# Editing a nanobody against a bacterial DUF4926 protein

The target is a bacterial DUF4926 domain-containing protein, possibly just one domain of it.

Target sequence: MNEFDVVKAKRDLSSKVFKNCIGTIVMIYEKPRLGYEVEFINEMGETIELLTVKPQDVSLYQRYSRNKF

The binder is a nanobody of 126 residues, with three binding loops, CDR1 to CDR3, on a supporting framework.

Starting sequence: QVQLVESGGGPVEAGGSLRLSCAASGRTQYIKALAWFRQAPGKEREFLSVLGRLVPNASIADSVKGRFTMSRDPAKITVYLQMNGLKPEDTAVYYCAALTKPSTGKFDEEGVYDDWGQGTQVTVSS

A model of the two together, with the target as the first chain:
């Protein structure tokens, strides 16, 4: 998974971010181990929380597509 | 940083229609939402509509619901505002705005948006 890919939470990740919540990868951390910073959104597309998660906590929902909004 | 260019404004008769365009360029991969606002002389900037990048349907302000619709271009980083049934009170400068930075604000708040277009004038004659 890469920056700007859209991911789905595999489980509840916080008091605000539940299983199946959608978010965008905004940063990738390589050290000390692979981690994703994900900006999770509500049904309106508004940010509800920015979380650092493990790769196993999320699944790919939609790959980033350049030149599309 | 994103550059936004509005177009399609101009004079129009009451009851008429206009379609505004907002073309985005620059660091468009960071755009989370694109919104339309307007500002009439002597008034505060008014939220009209927004499309979140990951959301299929636009949110439309109650004041223009049923007359205005927002859509995205399937092929380019461009959004449209279709304005029907125009009234003299719709006379304003219409602005496109982008949210690109992390934000906890609501999409209908003008302070949430960090890049703005120059605006396009719409003048509705009676």
């Amino acid at each position: 998974m890469n920056e700007f890919d859209v991911v789905k939470a595999k489980r509840d990740l916080s008091s605000k971010v539940f299983k199946n919540c959608i978010g965008t990868i905004v940063m990738i951390y390589e050290k000390p181990r692979l981690g994703y910073e994900v900006e999770f959104i509500n049904e309106m597309g508004e940010t509800i929380e920015l979380l650092t998660v493990k790769p196993q906590d999320v699944s790919l929902y939609q790959r980033y597509s350049r030149n599309k909004f | 940083q994103v550059q936004l260019v509005e177009s399609g404004g101009g004079p129009v008769e009451a009851g008429g229609s206009l379609r505004l365009s907002c073309a985005a360029s620059g660091r468009t991969q960071y755009i989370k939402a694109l919104a339309w606002f307007r500002q009439a002389p002597g008034k505060e900037r008014e939220f009209l509509s927004v499309l979140g990048r990951l959301v299929p349907n636009a949110s439309i302000a109650d004041s223009v619901k049923g007359r205005f619709t927002m859509s995205r271009d399937p092929a380019k980083i461009t959004v449209y505002l279709q304005m029907n049934g125009l009234k003299p009170e719709d006379t304003a400068v219409y602005y496109c705005a982008a949210l690109t930075k992390p934000s906890t604000g609501k999409f209908d708040e003008e302070g949430v948006y960090d890049d703005w277009g120059q605006g396009t004038q719409v003048t509705v004659s009676s």

The target's site combines strand residues, including F4, V6, E39, I41 and L50, with loop stretches at E43 to T47 and Y64 to F69. Numbering runs sequentially along each chain, without an antibody scheme.

All structures and outcomes here are computed predictions, not laboratory measurements. Each trial makes one edit to the parent, the best design so far, which changes only when an edit comes out ahead.

## Trial 1: F to Y at position 107

Problem: What does F to Y at position 107, adding a hydroxyl in CDR3, do?

Solution: It comes out behind in the prediction. The ring still rests on the target's G45 and E46, but trades a backbone hydrogen bond to E46 for a hydroxyl bond to G45. The binder's K106 also loses its salt bridge to E46, and new bonds elsewhere apparently fail to compensate.

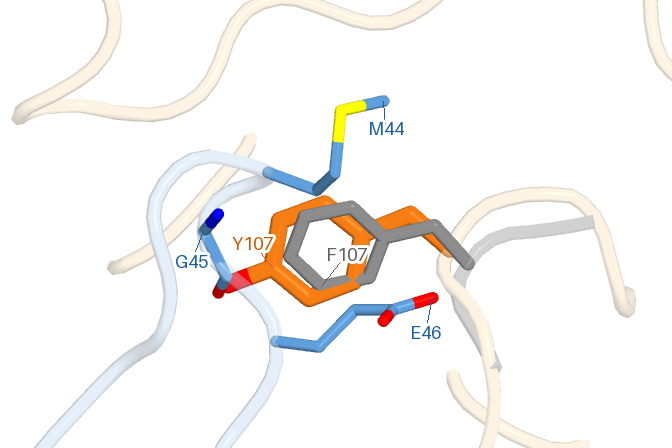
F to Y at position 107 near target M44, G45 and E46, with the old side chain gray, the new orange and the target blue. Dashes in these pictures mark polar contacts in a single prediction; the discussion ignores those that don't recur across predictions.

## Trial 2: G to V at position 52

Problem: How does G to V at position 52, in CDR2, fare?

Solution: The prediction puts it ahead, and it becomes the parent. Like glycine, valine hardly reaches the target, so the benefit may be indirect, perhaps from a stiffer loop. The binder's P102 now meets the target's E39 and T47, and binder K76 forms a backbone bond with target N67, although F107 loses its bond to E46.

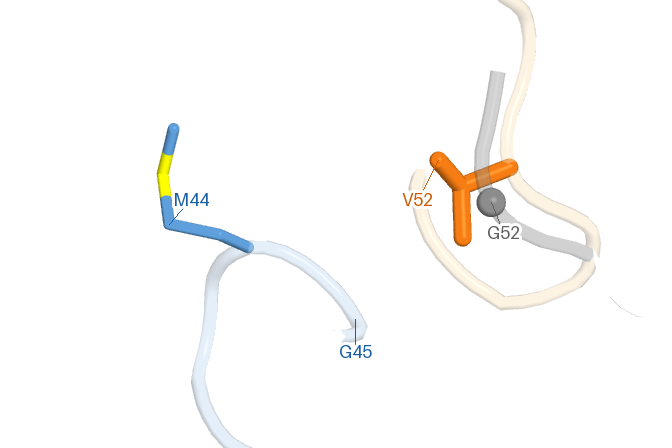
G to V at position 52, near target M44 and G45.

## Trial 3: K to R at position 32

Problem: Does K to R at position 32, keeping a positive charge in CDR1, matter?

Solution: Arginine comes out ahead and is carried forward. Both residues form a salt bridge with the target's E39, but arginine's flat, branched tip may pair better with the carboxylate. The binder's V52 also settles against target G45.

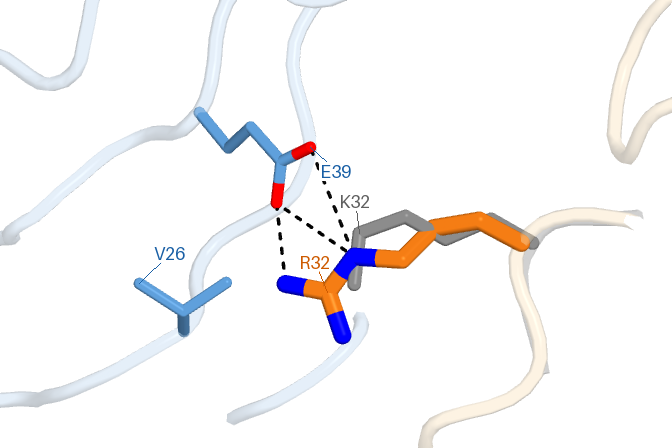
K to R at position 32, near target V26 and E39.

## Trial 4: R to T at position 32

Problem: What follows from R to T at position 32?

Solution: This design falls far behind. Short, neutral threonine loses the salt bridge to the target's E39, the likely cost, and binder V52 slips off target G45.

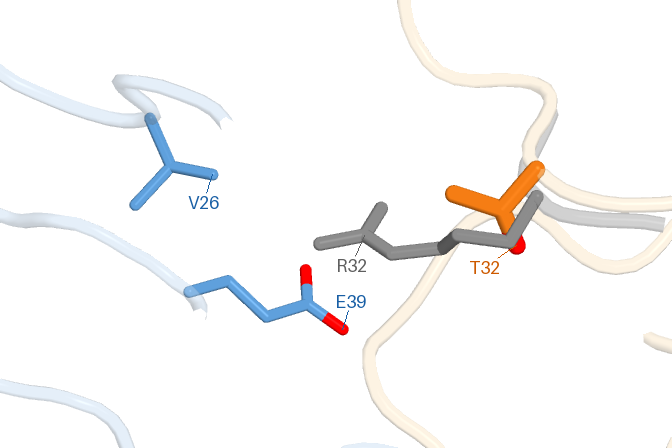
R to T at position 32, near target V26 and E39.

## Trial 5: K to H at position 106

Problem: How does CDR3 take K to H at position 106?

Solution: The prediction is about level, so lysine stays. In this parent it only grazes the target's E46. Histidine makes a hydrogen bond there, with no evident benefit.

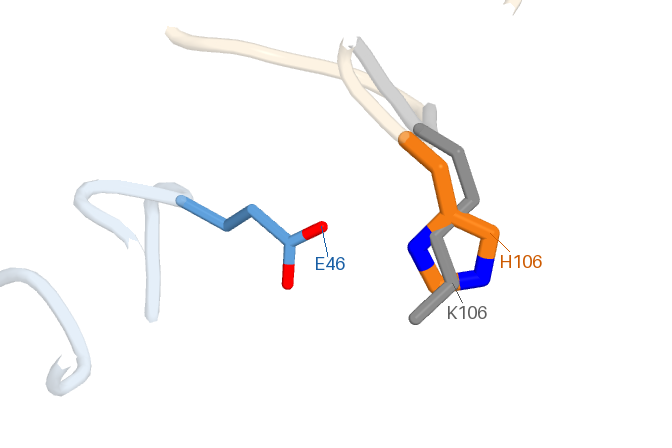
K to H at position 106, near target E46.

## Trial 6: S to P at position 103

Problem: What happens with S to P at position 103, in CDR3?

Solution: Proline comes out far behind. Serine bonds to the target's T47 through both backbone and side chain, while proline has neither a backbone NH nor a hydroxyl to offer. Those bonds vanish, and neighboring P102 loses its hold on target E39, T47 and L50.

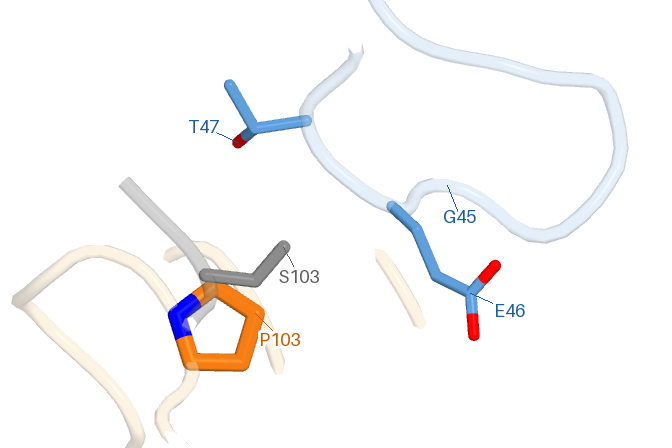
S to P at position 103, near target G45, E46 and T47.

## Trial 7: Y to F at position 30

Problem: What is the effect of Y to F at position 30, removing a CDR1 hydroxyl?

Solution: The two designs finish roughly even, and the parent stands. Either ring lies against the target's F4, suggesting the hydroxyl contributes little.

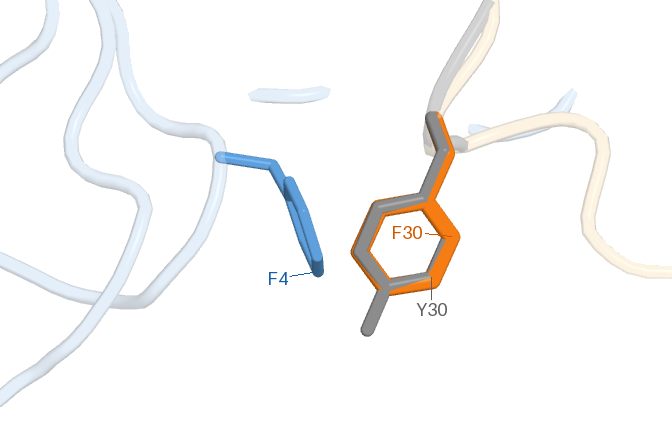
Y to F at position 30, near target F4.

## Trial 8: L to N at position 34

Problem: Where does L to N at position 34, in CDR1, leave the design?

Solution: It lands behind the parent. Leucine presses on the target's F69, whereas polar asparagine scarcely meets that ring, probably weakening a hydrophobic cluster. The binder's Q29 and I77 also lose contacts along the same target loop.

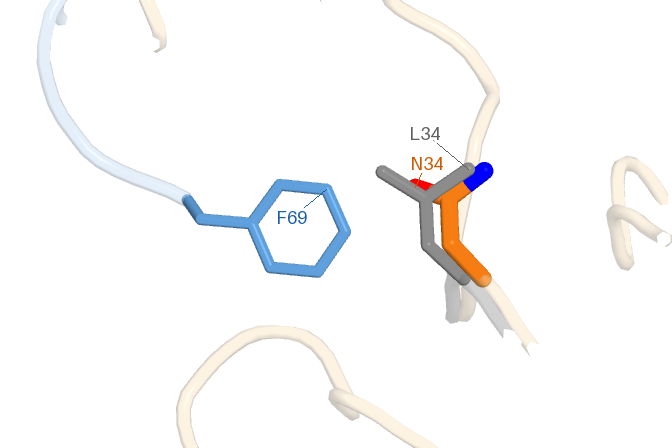
L to N at position 34, near target F69.

## Trial 9: I to G at position 31

Problem: What comes of I to G at position 31, removing a CDR1 side chain?

Solution: The prediction places it far behind. Isoleucine's contact with the target's F69 all but disappears, and the framework's V79 loses that ring too. New contacts form elsewhere, but seemingly cannot replace this nonpolar cover.

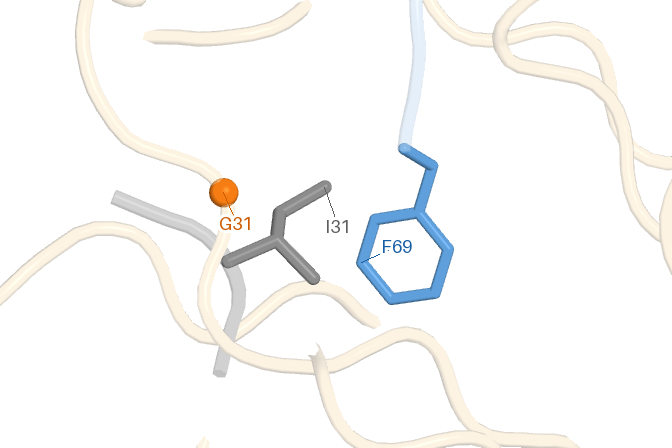
I to G at position 31, near target F69.

## Trial 10: P to A at position 102

Problem: How does P to A at position 102, in CDR3, compare?

Solution: Alanine comes out behind. Proline's ring fits against the target's E39, T47 and L50, while alanine just brushes the first two. Neighboring S103 loses a backbone bond to T47, so proline may also shape the loop.

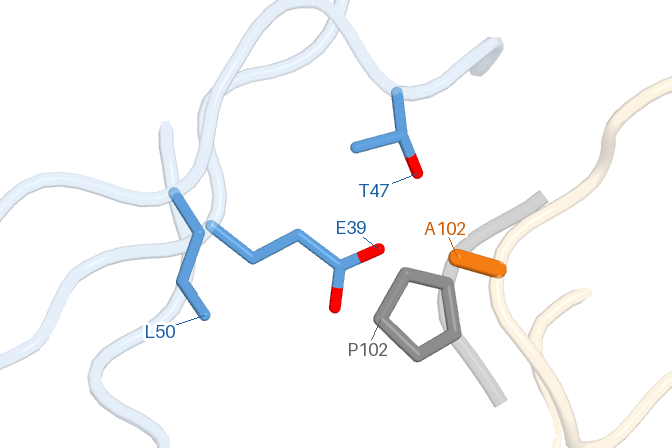
P to A at position 102, near target E39, T47 and L50.

## Trial 11: V to E at position 52

Problem: What does V to E at position 52, introducing a negative charge, do?

Solution: It trails far behind in the prediction. Glutamate loses valine's fit against the target's G45 and finds no charged partner on the target, so the spot may prefer a nonpolar group. The binder's S103 and F107 each lose a contact too.

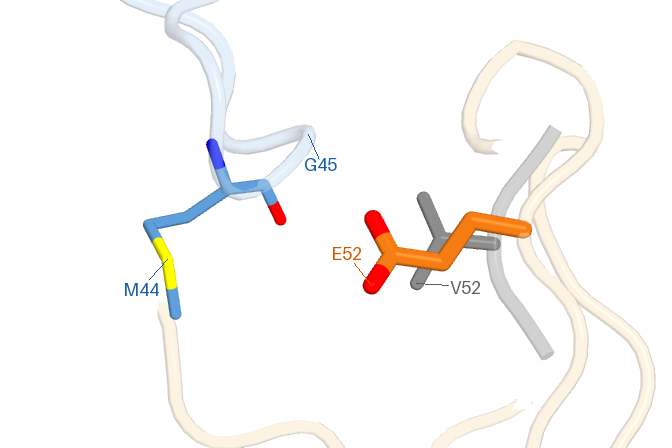
V to E at position 52, near target M44 and G45.

## Trial 12: F to N at position 107

Problem: And F to N at position 107?

Solution: This edit comes out far behind. Asparagine hydrogen-bonds with the target's M44 and E46 but gives up the ring's contact with G45. As with tyrosine, added polarity does not pay, and losing the ring appears to cost more.

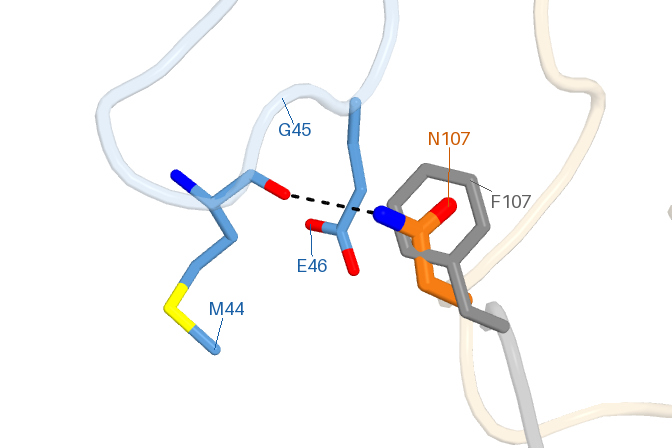
F to N at position 107, near target M44, G45 and E46.

## Trial 13: G to Y at position 105

Problem: How does G to Y at position 105, adding bulk to CDR3, turn out?

Solution: Tyrosine finishes behind. Neither residue keeps a lasting contact with the target, so direct contacts do not explain this. The binder's S103 loses a bond to target T47, hinting that the loop relies on glycine's flexibility.

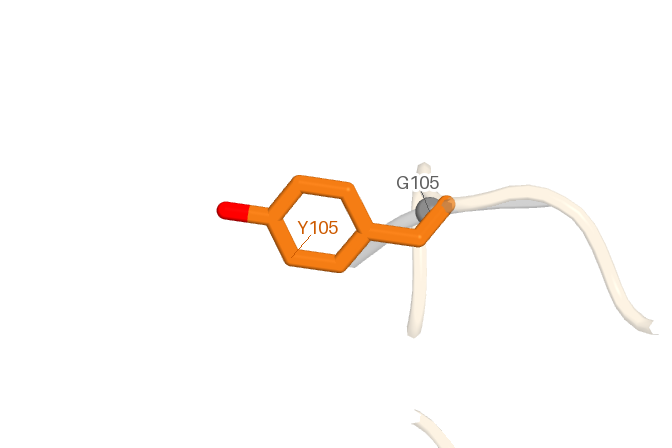
G to Y at position 105, with no target residue close enough to draw.

## Trial 14: P to S at position 102

Problem: What about P to S at position 102?

Solution: The prediction has it behind the parent. Serine keeps contact with the target's T47 but loses E39 and L50. Like alanine, it probably lacks the ring's surface and rigidity.

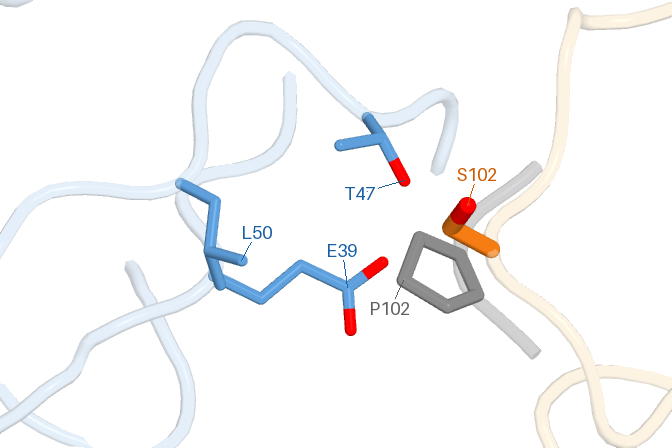
P to S at position 102, near target E39, T47 and L50.

## Trial 15: L to T at position 34

Problem: What results from L to T at position 34?

Solution: The design drops far behind. Threonine, like asparagine, hardly touches the target's F69, and binder I77 again leaves target N67 and K68. Leucine's nonpolar reach seems to support this whole corner.

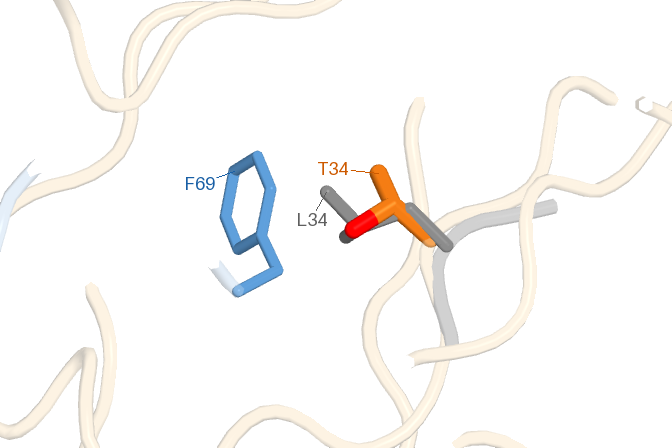
L to T at position 34, near target F69.

## Trial 16: V to T at position 52

Problem: Does V to T at position 52, swapping a methyl for a hydroxyl, make a difference?

Solution: Threonine comes out far behind. Despite its similar shape, it loses the fit against the target's G45, and binder P102 and S103 each lose a contact with target T47. Together with glutamate, this suggests that valine's nonpolar character matters, beyond any stiffening.

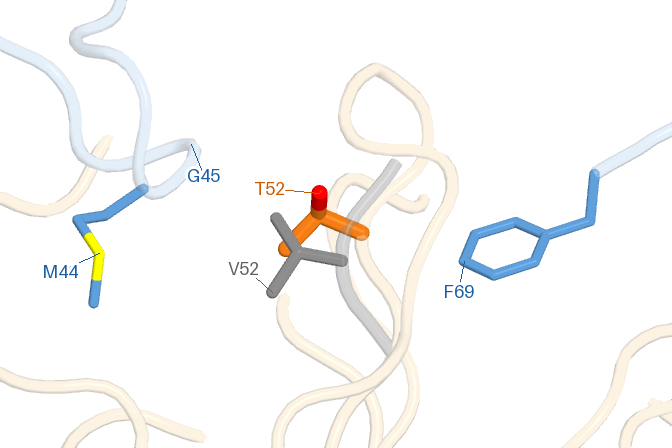
V to T at position 52, near target M44, G45 and F69.

## Trial 17: S to H at position 103

Problem: How does S to H at position 103 play out?

Solution: Histidine comes out ahead and joins the parent. Serine's side-chain bonds to the target's T47 go, but the backbone now bonds to T47 twice. The binder's T104 and G105 add bonds to target T47 and E46. The gain likely reflects better backbone alignment, which proline could not provide.

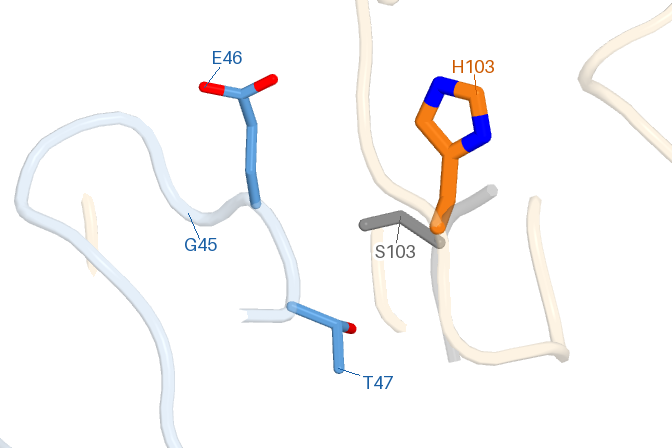
S to H at position 103, near target G45, E46 and T47.

## Trial 18: R to N at position 32

Problem: What happens with R to N at position 32?

Solution: The prediction leaves it far behind. Asparagine only skims the target's E39, and the salt bridge is gone. As with threonine, length and positive charge appear to be what is missing.

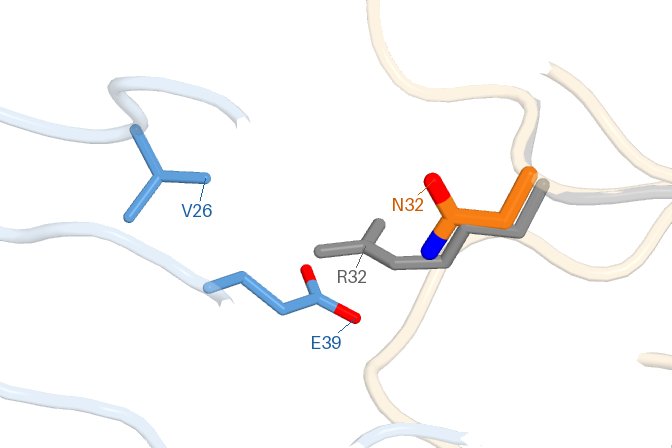
R to N at position 32, near target V26 and E39.

## The final design

The best design comes from trial 17 and carries G to V at position 52, K to R at position 32, and S to H at position 103. It comes out far ahead of the start, with a confidently predicted interface.

Final sequence: QVQLVESGGGPVEAGGSLRLSCAASGRTQYIRALAWFRQAPGKEREFLSVLVRLVPNASIADSVKGRFTMSRDPAKITVYLQMNGLKPEDTAVYYCAALTKPHTGKFDEEGVYDDWGQGTQVTVSS

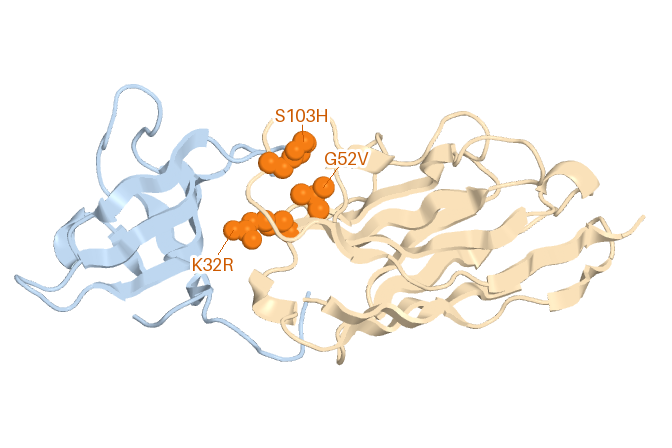
The final complex, target pale blue and binder pale orange, with side chains that differ from the start as orange spheres.

## What this target wants

The predictions favor nonpolar cover for the target's F69, supplied by binder I31 and L34 alongside framework I77 and V79. The target's E39 calls for a long, positive side chain at binder position 32, preferably arginine.

Along the target's G45 to T47, they favor valine at binder position 52, phenylalanine at 107, proline at 102 and histidine at 103, whose backbone bonds to T47. Glycine is preferred to tyrosine at 105. Either aromatic tried at 30 suits the target's F4, and 106 accepts lysine or histidine. The binder's L54 and V55 cover target V6, I41 and M44, but remain untested.

The predictions disfavor short, neutral residues at binder position 32, glycine at 31, proline at 103, alanine or serine at 102, and polar replacements at 34, 52 or 107, even when these add a hydrogen bond.